The starting design is a 119-residue nanobody lying across the helices of a four-helix bundle copper-binding protein from Glomeromycetes. All the structures and outcomes here come from computation, and none has been checked at the bench.

Target: MAQTSKSNFEQMKYCMDSSAACLNCAEHASDEGCARTCRINAELASCTAKLMSLNAPQLNTLIDLTIKSSKECAEMCIKHKNDHCQTCAHSCQNLAQSLRQVTE

Starting nanobody: QVQLAETGGGLVQPGGARTLSCAASESISSFDYMGWYRQAPGKPRELVAEISSEGNLFYGDSLKGRFTISRDNAANTVNLQMNNLAPEDTALYYCNAVRFRGIRLSTYWGQGTQVTVSS

Structure prediction before any mutation:
């Protein structure tokens, strides 16, 4: 697995931004499926940031799972036109793109 | 082995239009996501457009509705229609495909096709 020349700090910031956006979306979502998807992604994103800070051996598997969760969350949220859902969708897409740079 | 082949690049005048096409060596329906990225010299690669297997679309923030991604199942291609092109759109454009099997992520990239916008 190739290691980038940049630190994981940038990816960790994307994780925390997406986690916050997902929790905000879940708090305001009227669709229970969207809220549940957002809460799950918030947990996975937060956990990913923590494991990055620990350089945990489980990180690669968690990154793949979080990429999948983030893309599913973005697809669910992009369907809702309100600002909190759109913000969540874009933050989840950005997280997925950032994490893909780490995986091979 | 998955191969992606981009076509449609070249020299374009400002204000012009161009369609990029990405052909895949296997059915495009086998991928969860397909899309286009671009990289200008000295800049990071950025998302241009992405389409999911369910038809959901994501566009890069800077494109302002000038670009449209679509799927052509009969031709087995994913296409990017670019309108009102400007010099800042000059870049190497890459086709990308993503597939999940369970949680396992596989990512595929084409070689890229150059689009150059000049007077």
């Amino acid at each position: 697995m190739a290691q980038t020349s940049k630190s994981n700090f940038e990816q960790m910031k994307y994780c925390m931004d997406s986690s916050a956006a997902c929790l905000n979306c879940a708090e305001h979502a009227s669709d229970e499926g969207c809220a549940r998807t957002c809460r799950i992604n918030a947990e996975l994103a937060s956990c990913t940031a923590k494991l990055m800070s620990l350089n945990a051996p489980q990180l690669n598997t968690l990154i793949d799972l979080t990429i999948k969760s983030s893309k599913e969350c973005a697809e669910m949220c992009i369907k809702h036109k309100n600002d909190h859902c759109q913000t969540c969708a874009h933050s989840c897409q950005n997280l997925a793109q950032s994490l893909r740079q780490v995986t091979e | 082995q998955v191969q992606l082949a981009e076509t449609g690049g070249g020299l374009v005048q400002p204000g012009g239009a161009r369609t990029l096409s990405c052909a895949a060596s296997e059915s495009i329906s086998s991928f969860d996501y397909m899309g286009w990225y671009r990289q200008a010299p000295g800049k990071p690669r950025e998302l241009v457009a992405e389409i999911s297997s369910e038809g959901n679309l994501f566009y890069g923030d800077s494109l302002k509705g000038r670009f449209t991604i679509s799927r052509d199942n009969a031709a087995n291609t994913v296409n990017l229609q670019m309108n009102n092109l400007a010099p800042e759109d000059t870049a190497l454009y890459y086709c990308n495909a993503v597939r999940f099997r369970g949680i396992r992520l596989s990512t595929y990239w084409g070689q890229g096709t150059q689009v150059t916008v000049s007077s």

Numbering runs sequentially along each chain, with no antibody scheme. Near the middle of the site, the nanobody's E50 forms a salt bridge with target K71 and a hydrogen bond to target Q93. Y33 in CDR1 packs on target K71 and E75. Y33 and the CDR2 residues S52 and N56 all hydrogen-bond to that glutamate, with the nanobody's own E54 close by, while F58 covers target A74, E75, I78 and Q93.

In CDR3, F100 and L105 rest on target I67, the G102 backbone hydrogen-bonds to target K68, and N96 to target R100. Framework Y37 reaches target Q97 and R100. Each mutant is compared with the current lead, initially this design.

The first mutant, S52N in CDR2, is expected to make little difference. Asparagine keeps the hydrogen bond to target E75. The nanobody's N56 loses its bond to that residue while F58 and D61 pick up target H90, so gains and losses may cancel.

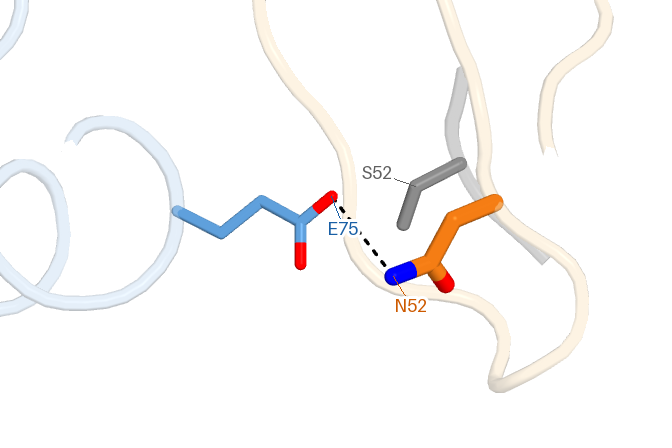
S52N beside target E75, with the old side chain in gray, the new one in orange and the target in blue. Throughout, dashed lines are the polar contacts of just the one model drawn; the description keeps to bonds found in a majority of the models.

The CDR3 pair I103N and T107M is disfavored by the calculation. Both positions had only grazed the target. Now N103 packs on target L65 and hydrogen-bonds to K68, M107 lies against target R100, and salt bridges appear elsewhere. However, the nanobody's Y37 lets go of target Q97. That loss may outweigh the additions, though neither swap can be blamed individually.

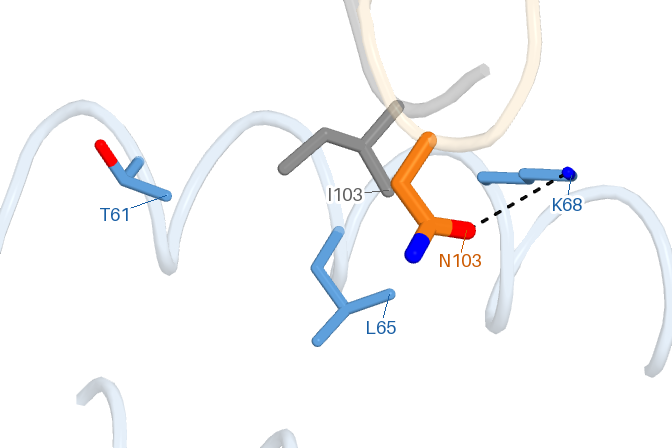
I103N with target T61, L65 and K68.

Combining N56Y and F58M in CDR2 leaves the prediction about where it was. Tyrosine gives up the hydrogen bond to target E75 and packs on E75 and K79. Methionine keeps target A74, I78 and Q93 and exchanges E75 for A89, which suggests that a flexible nonpolar chain can stand in for the ring.

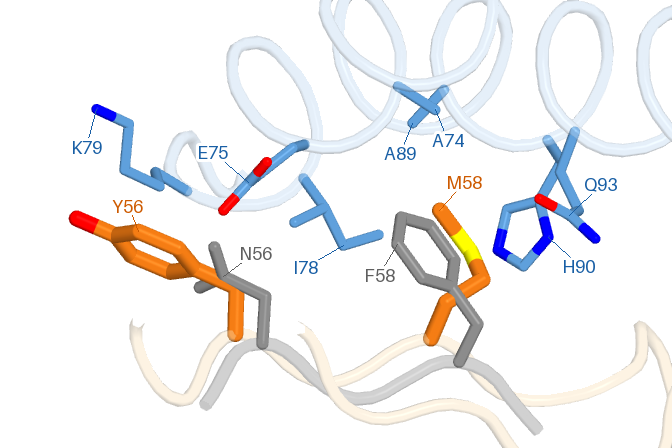
F58M and N56Y with target A74, E75, I78, K79, A89, H90 and Q93.

E50Y, in CDR2, is expected to hurt badly. The nanobody no longer settles into a reliable position, so there are no new contacts to read. Tyrosine cannot replace the salt bridge to target K71, and its bulk may also disturb the spot where the glutamate met Q93.

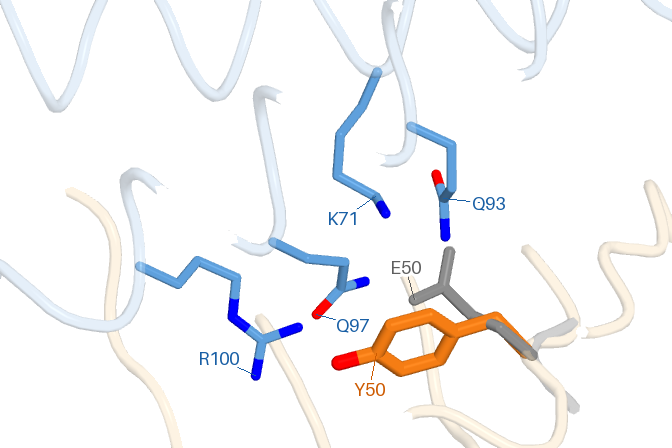
E50Y laid onto the earlier design's pose, with target K71, Q93, Q97 and R100.

Y33K in CDR1 together with N56H in CDR2 is strongly disfavored, and the placement of this mutant is also uncertain. Both original side chains packed on and hydrogen-bonded to target E75, and the tyrosine also covered K71. Putting a lysine beside that target lysine is a plausible problem, but the histidine may contribute.

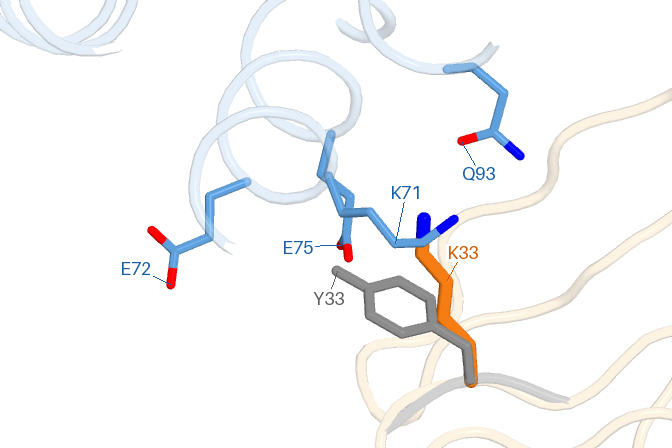
Y33K superimposed on the earlier design's pose, with target K71, E72, E75 and Q93.

With F58L alone, the calculation shows no real preference. Leucine holds target I78 and Q93 but no longer reaches A74 or E75, and framework D61 gains a hydrogen bond to target H90. A medium-sized nonpolar side chain seems sufficient here.

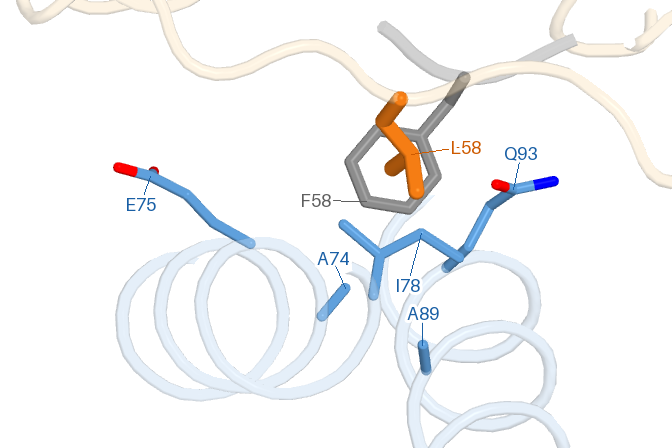
F58L among target A74, E75, I78, A89 and Q93.

The CDR2 swap N56V is expected to help, and it becomes the current lead. Valine still packs on target E75 but cannot hydrogen-bond to it. The nanobody's S52 also loses its bond to E75, and L105 comes off target I67. The contacts do not explain the gain, although they suggest that the asparagine's bond was dispensable.

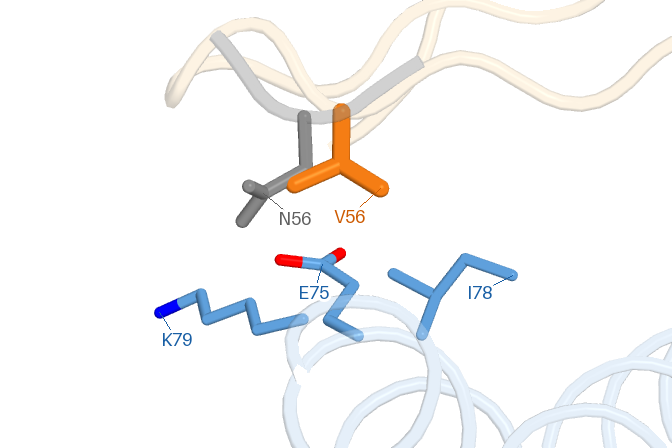
N56V next to target E75, I78 and K79.

On that background, E54R in CDR2 is favored and is carried forward. The old glutamate sat near target E75, negative against negative. Arginine scarcely reaches E75 in this model, so the benefit probably comes from relieving repulsion and making the loop more positive. The nanobody's S52 and L105 recover their contacts, while Y33 loses its hold on E75.

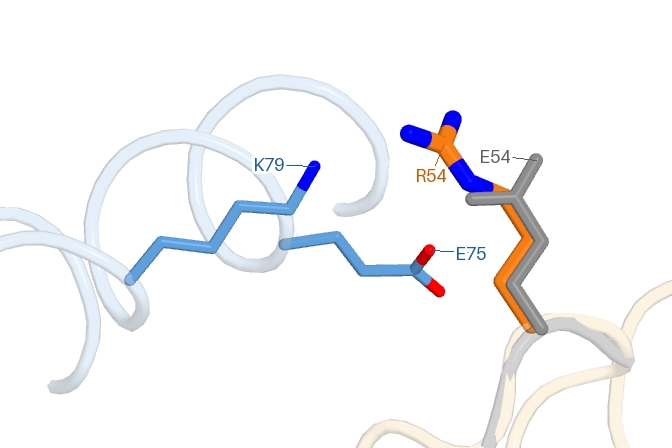
E54R with target E75 and K79.

Next come L57A in CDR2 and V98L in CDR3, which together are expected to help and join the current lead. Position 57 goes from no consistent contact to just brushing target I78. Where V98 only skimmed target R100, the longer leucine packs on both K71 and R100, whose aliphatic stems offer nonpolar surface despite their charged tips.

Elsewhere in this mutant, R54 forms a salt bridge with target E75, Y33 regains its hydrogen bond there, and framework L47 meets target Q93. L98 is the more obvious contributor, but the two swaps are never separated.

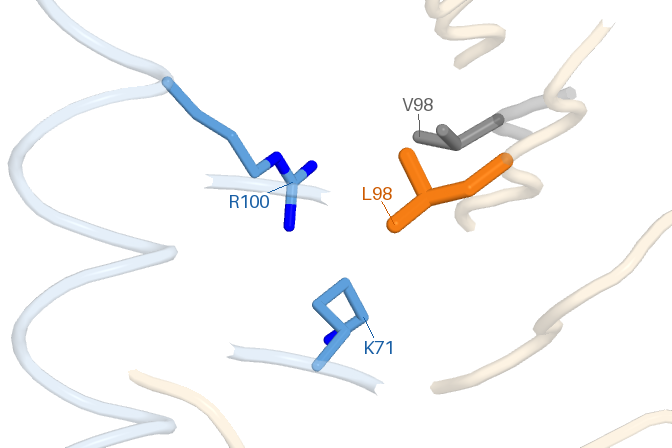
V98L with target K71 and R100.

I103V is predicted to be neutral. In the current lead this CDR3 isoleucine packs on target L65, and valine does the same, so the extra carbon apparently adds little.

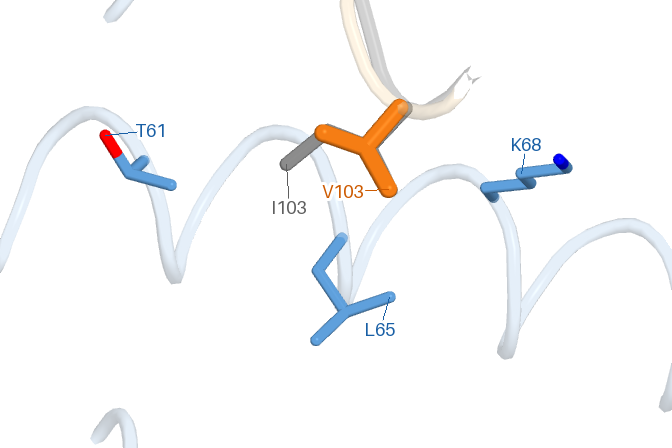
I103V near target T61, L65 and K68.

The calculation disfavors N96R in CDR3. Asparagine hydrogen-bonded to target R100, whereas arginine packs against it and brings a positive charge close to both R100 and K71. The nanobody's Y37 and L98 lose their contacts with R100 as well. Repulsion and crowding are the likely causes: the side chain that suits the acidic part of the site is poorly matched to this basic part.

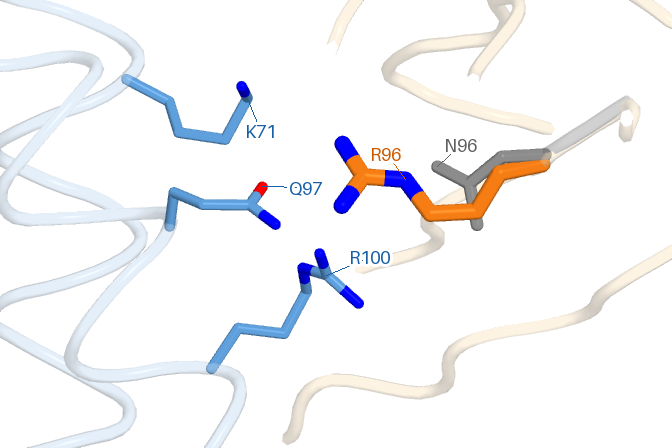
N96R facing target K71, Q97 and R100.

E50L is expected to hurt severely, leaving the nanobody without a dependable binding position. Leucine can make neither the salt bridge to target K71 nor the hydrogen bond to Q93. Since it fares as poorly as tyrosine while being much closer to glutamate in size, the missing carboxylate is a better explanation than bulk alone.

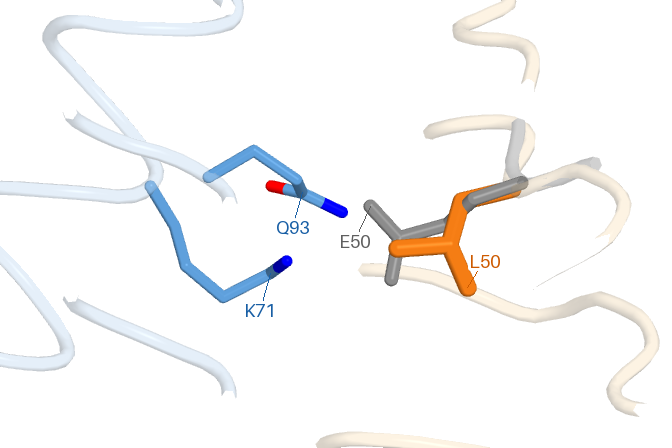
E50L placed on the earlier design's pose, with target K71 and Q93.

Pairing S29N in CDR1 with I103V has no appreciable predicted effect. Neither serine nor asparagine at 29 makes lasting contact with the target, and V103 again preserves the packing on target L65.

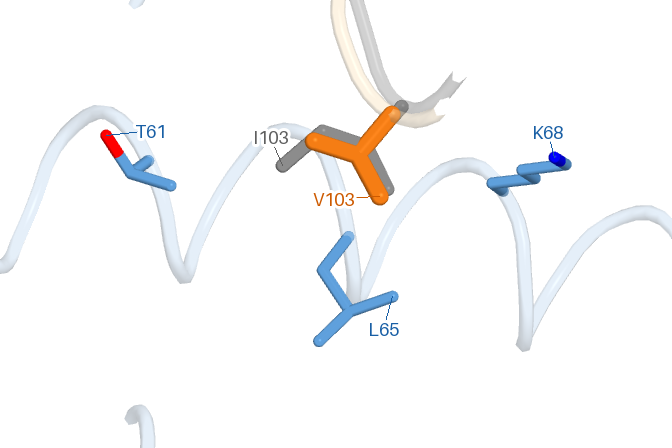
The I103V swap of this pair, with target T61, L65 and K68.

For S52A, the calculation is indifferent. Alanine replaces the hydrogen bond to target E75 with simple packing, and the nanobody's F58 trades target H90 for A74. The hydroxyl looks optional, perhaps because Y33 and R54 already supply polar partners for E75.

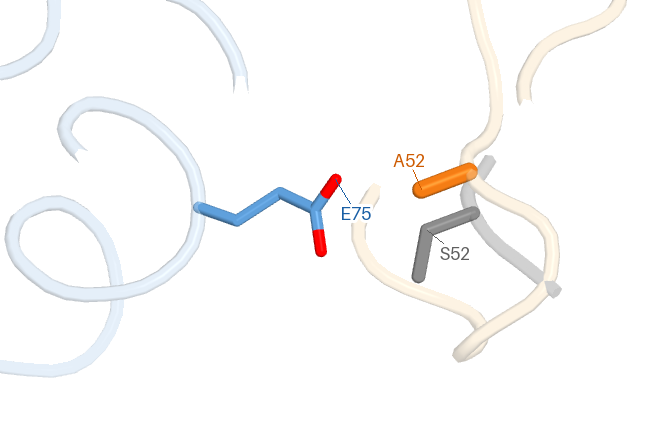
S52A against target E75.

Making Y33F and F58A together is expected to hurt. F33 still packs on target K71 but lacks the hydroxyl that bonded to E75. F58 had covered target I78, A89, H90 and Q93, whereas alanine only just reaches Q93. Stripping that patch is a likely cost, though it cannot be separated from the loss of the hydroxyl.

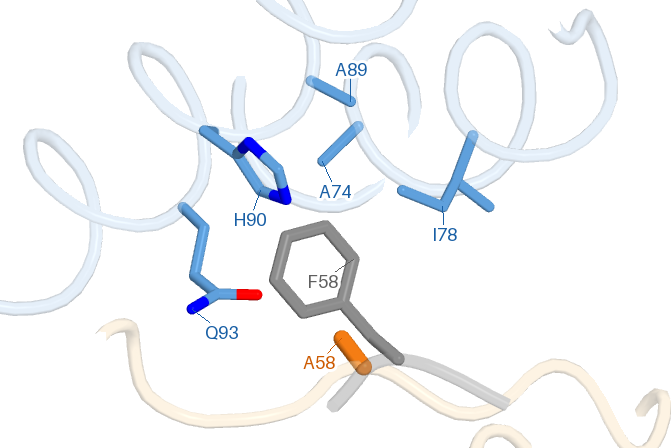
F58A with target A74, I78, A89, H90 and Q93.

V56S is neither favored nor disfavored. Valine packs on target E75 and K79 in the current lead, and serine keeps only E75. Because a small polar residue does about as well, the earlier gain from N56V is hard to attribute to hydrophobicity.

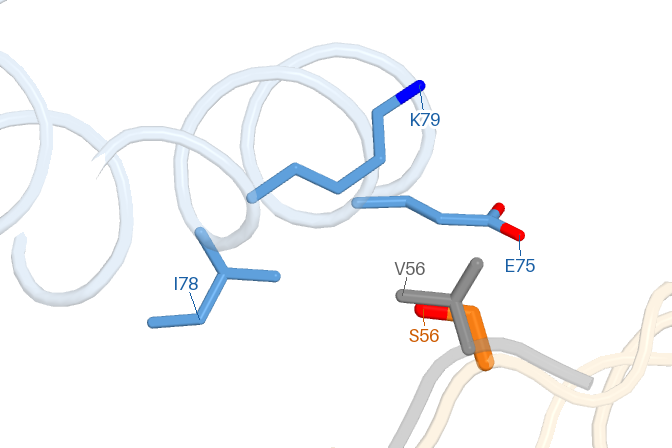
V56S beside target E75, I78 and K79.

The CDR2 combination S52D and R54V is disfavored. Aspartate replaces a hydrogen-bond donor with a negative charge against target E75, and valine gives up the salt bridge and makes no stable contact. New packing of Y33 on E75 and a backbone hydrogen bond from L105 to target D64 do not compensate. Either swap could be responsible, but both fit the idea that E75 prefers a more positive loop.

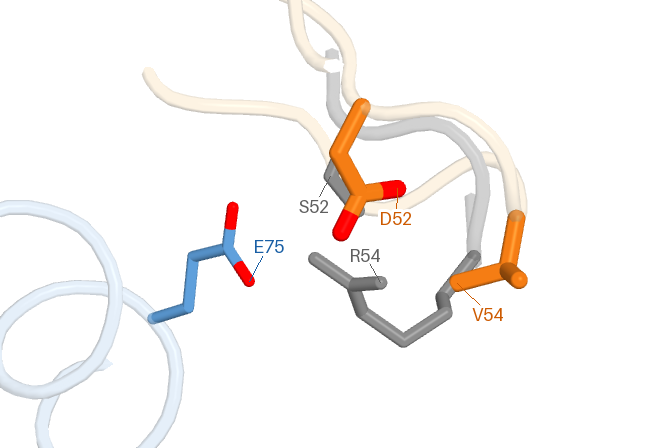
S52D and R54V around target E75.

The best design overall carries E54R, N56V, L57A and V98L. The calculation favors it over the start by a wide margin and places it on the target with confidence.

Final nanobody: QVQLAETGGGLVQPGGARTLSCAASESISSFDYMGWYRQAPGKPRELVAEISSRGVAFYGDSLKGRFTISRDNAANTVNLQMNNLAPEDTALYYCNALRFRGIRLSTYWGQGTQVTVSS

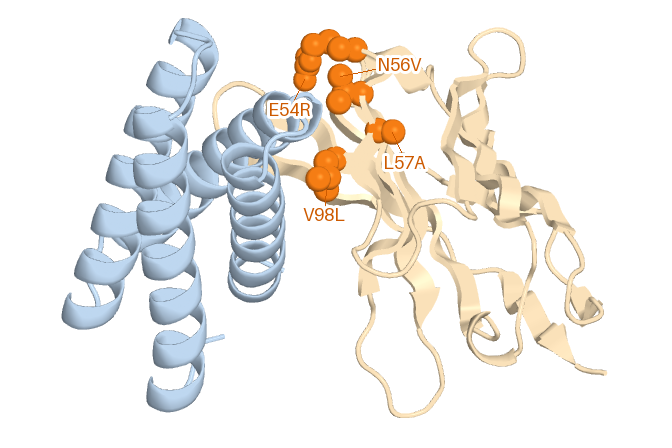
The final complex, with the target in pale blue, the nanobody in pale orange and the side chains that differ from the start as orange spheres.

What the predictions favor on this target is charge matched to each part of the site, with nonpolar packing around it. Keep the nanobody's glutamate at 50 for target K71 and Q93, since both replacements are strongly disfavored. Target E75 is best served by arginine at 54 and by neutral residues at 52 and 56, where there is some latitude. Tyrosine at 33, spanning target K71 and E75, is the safest choice, although it is only ever changed alongside another residue.

Target I78 appears to want a nonpolar side chain of reasonable size at 58, whether phenylalanine, leucine or methionine. Around target R100, the models favor neutral asparagine at 96, with leucine at 98 as part of the pair with A57. Position 103 accepts isoleucine or valine against target L65. The nanobody's Y37, F100, G102 and L105 also contribute contacts but are never varied. Avoid acids near target E75, positive charge beside target K71 and R100, and any swap that removes the carboxylate at 50.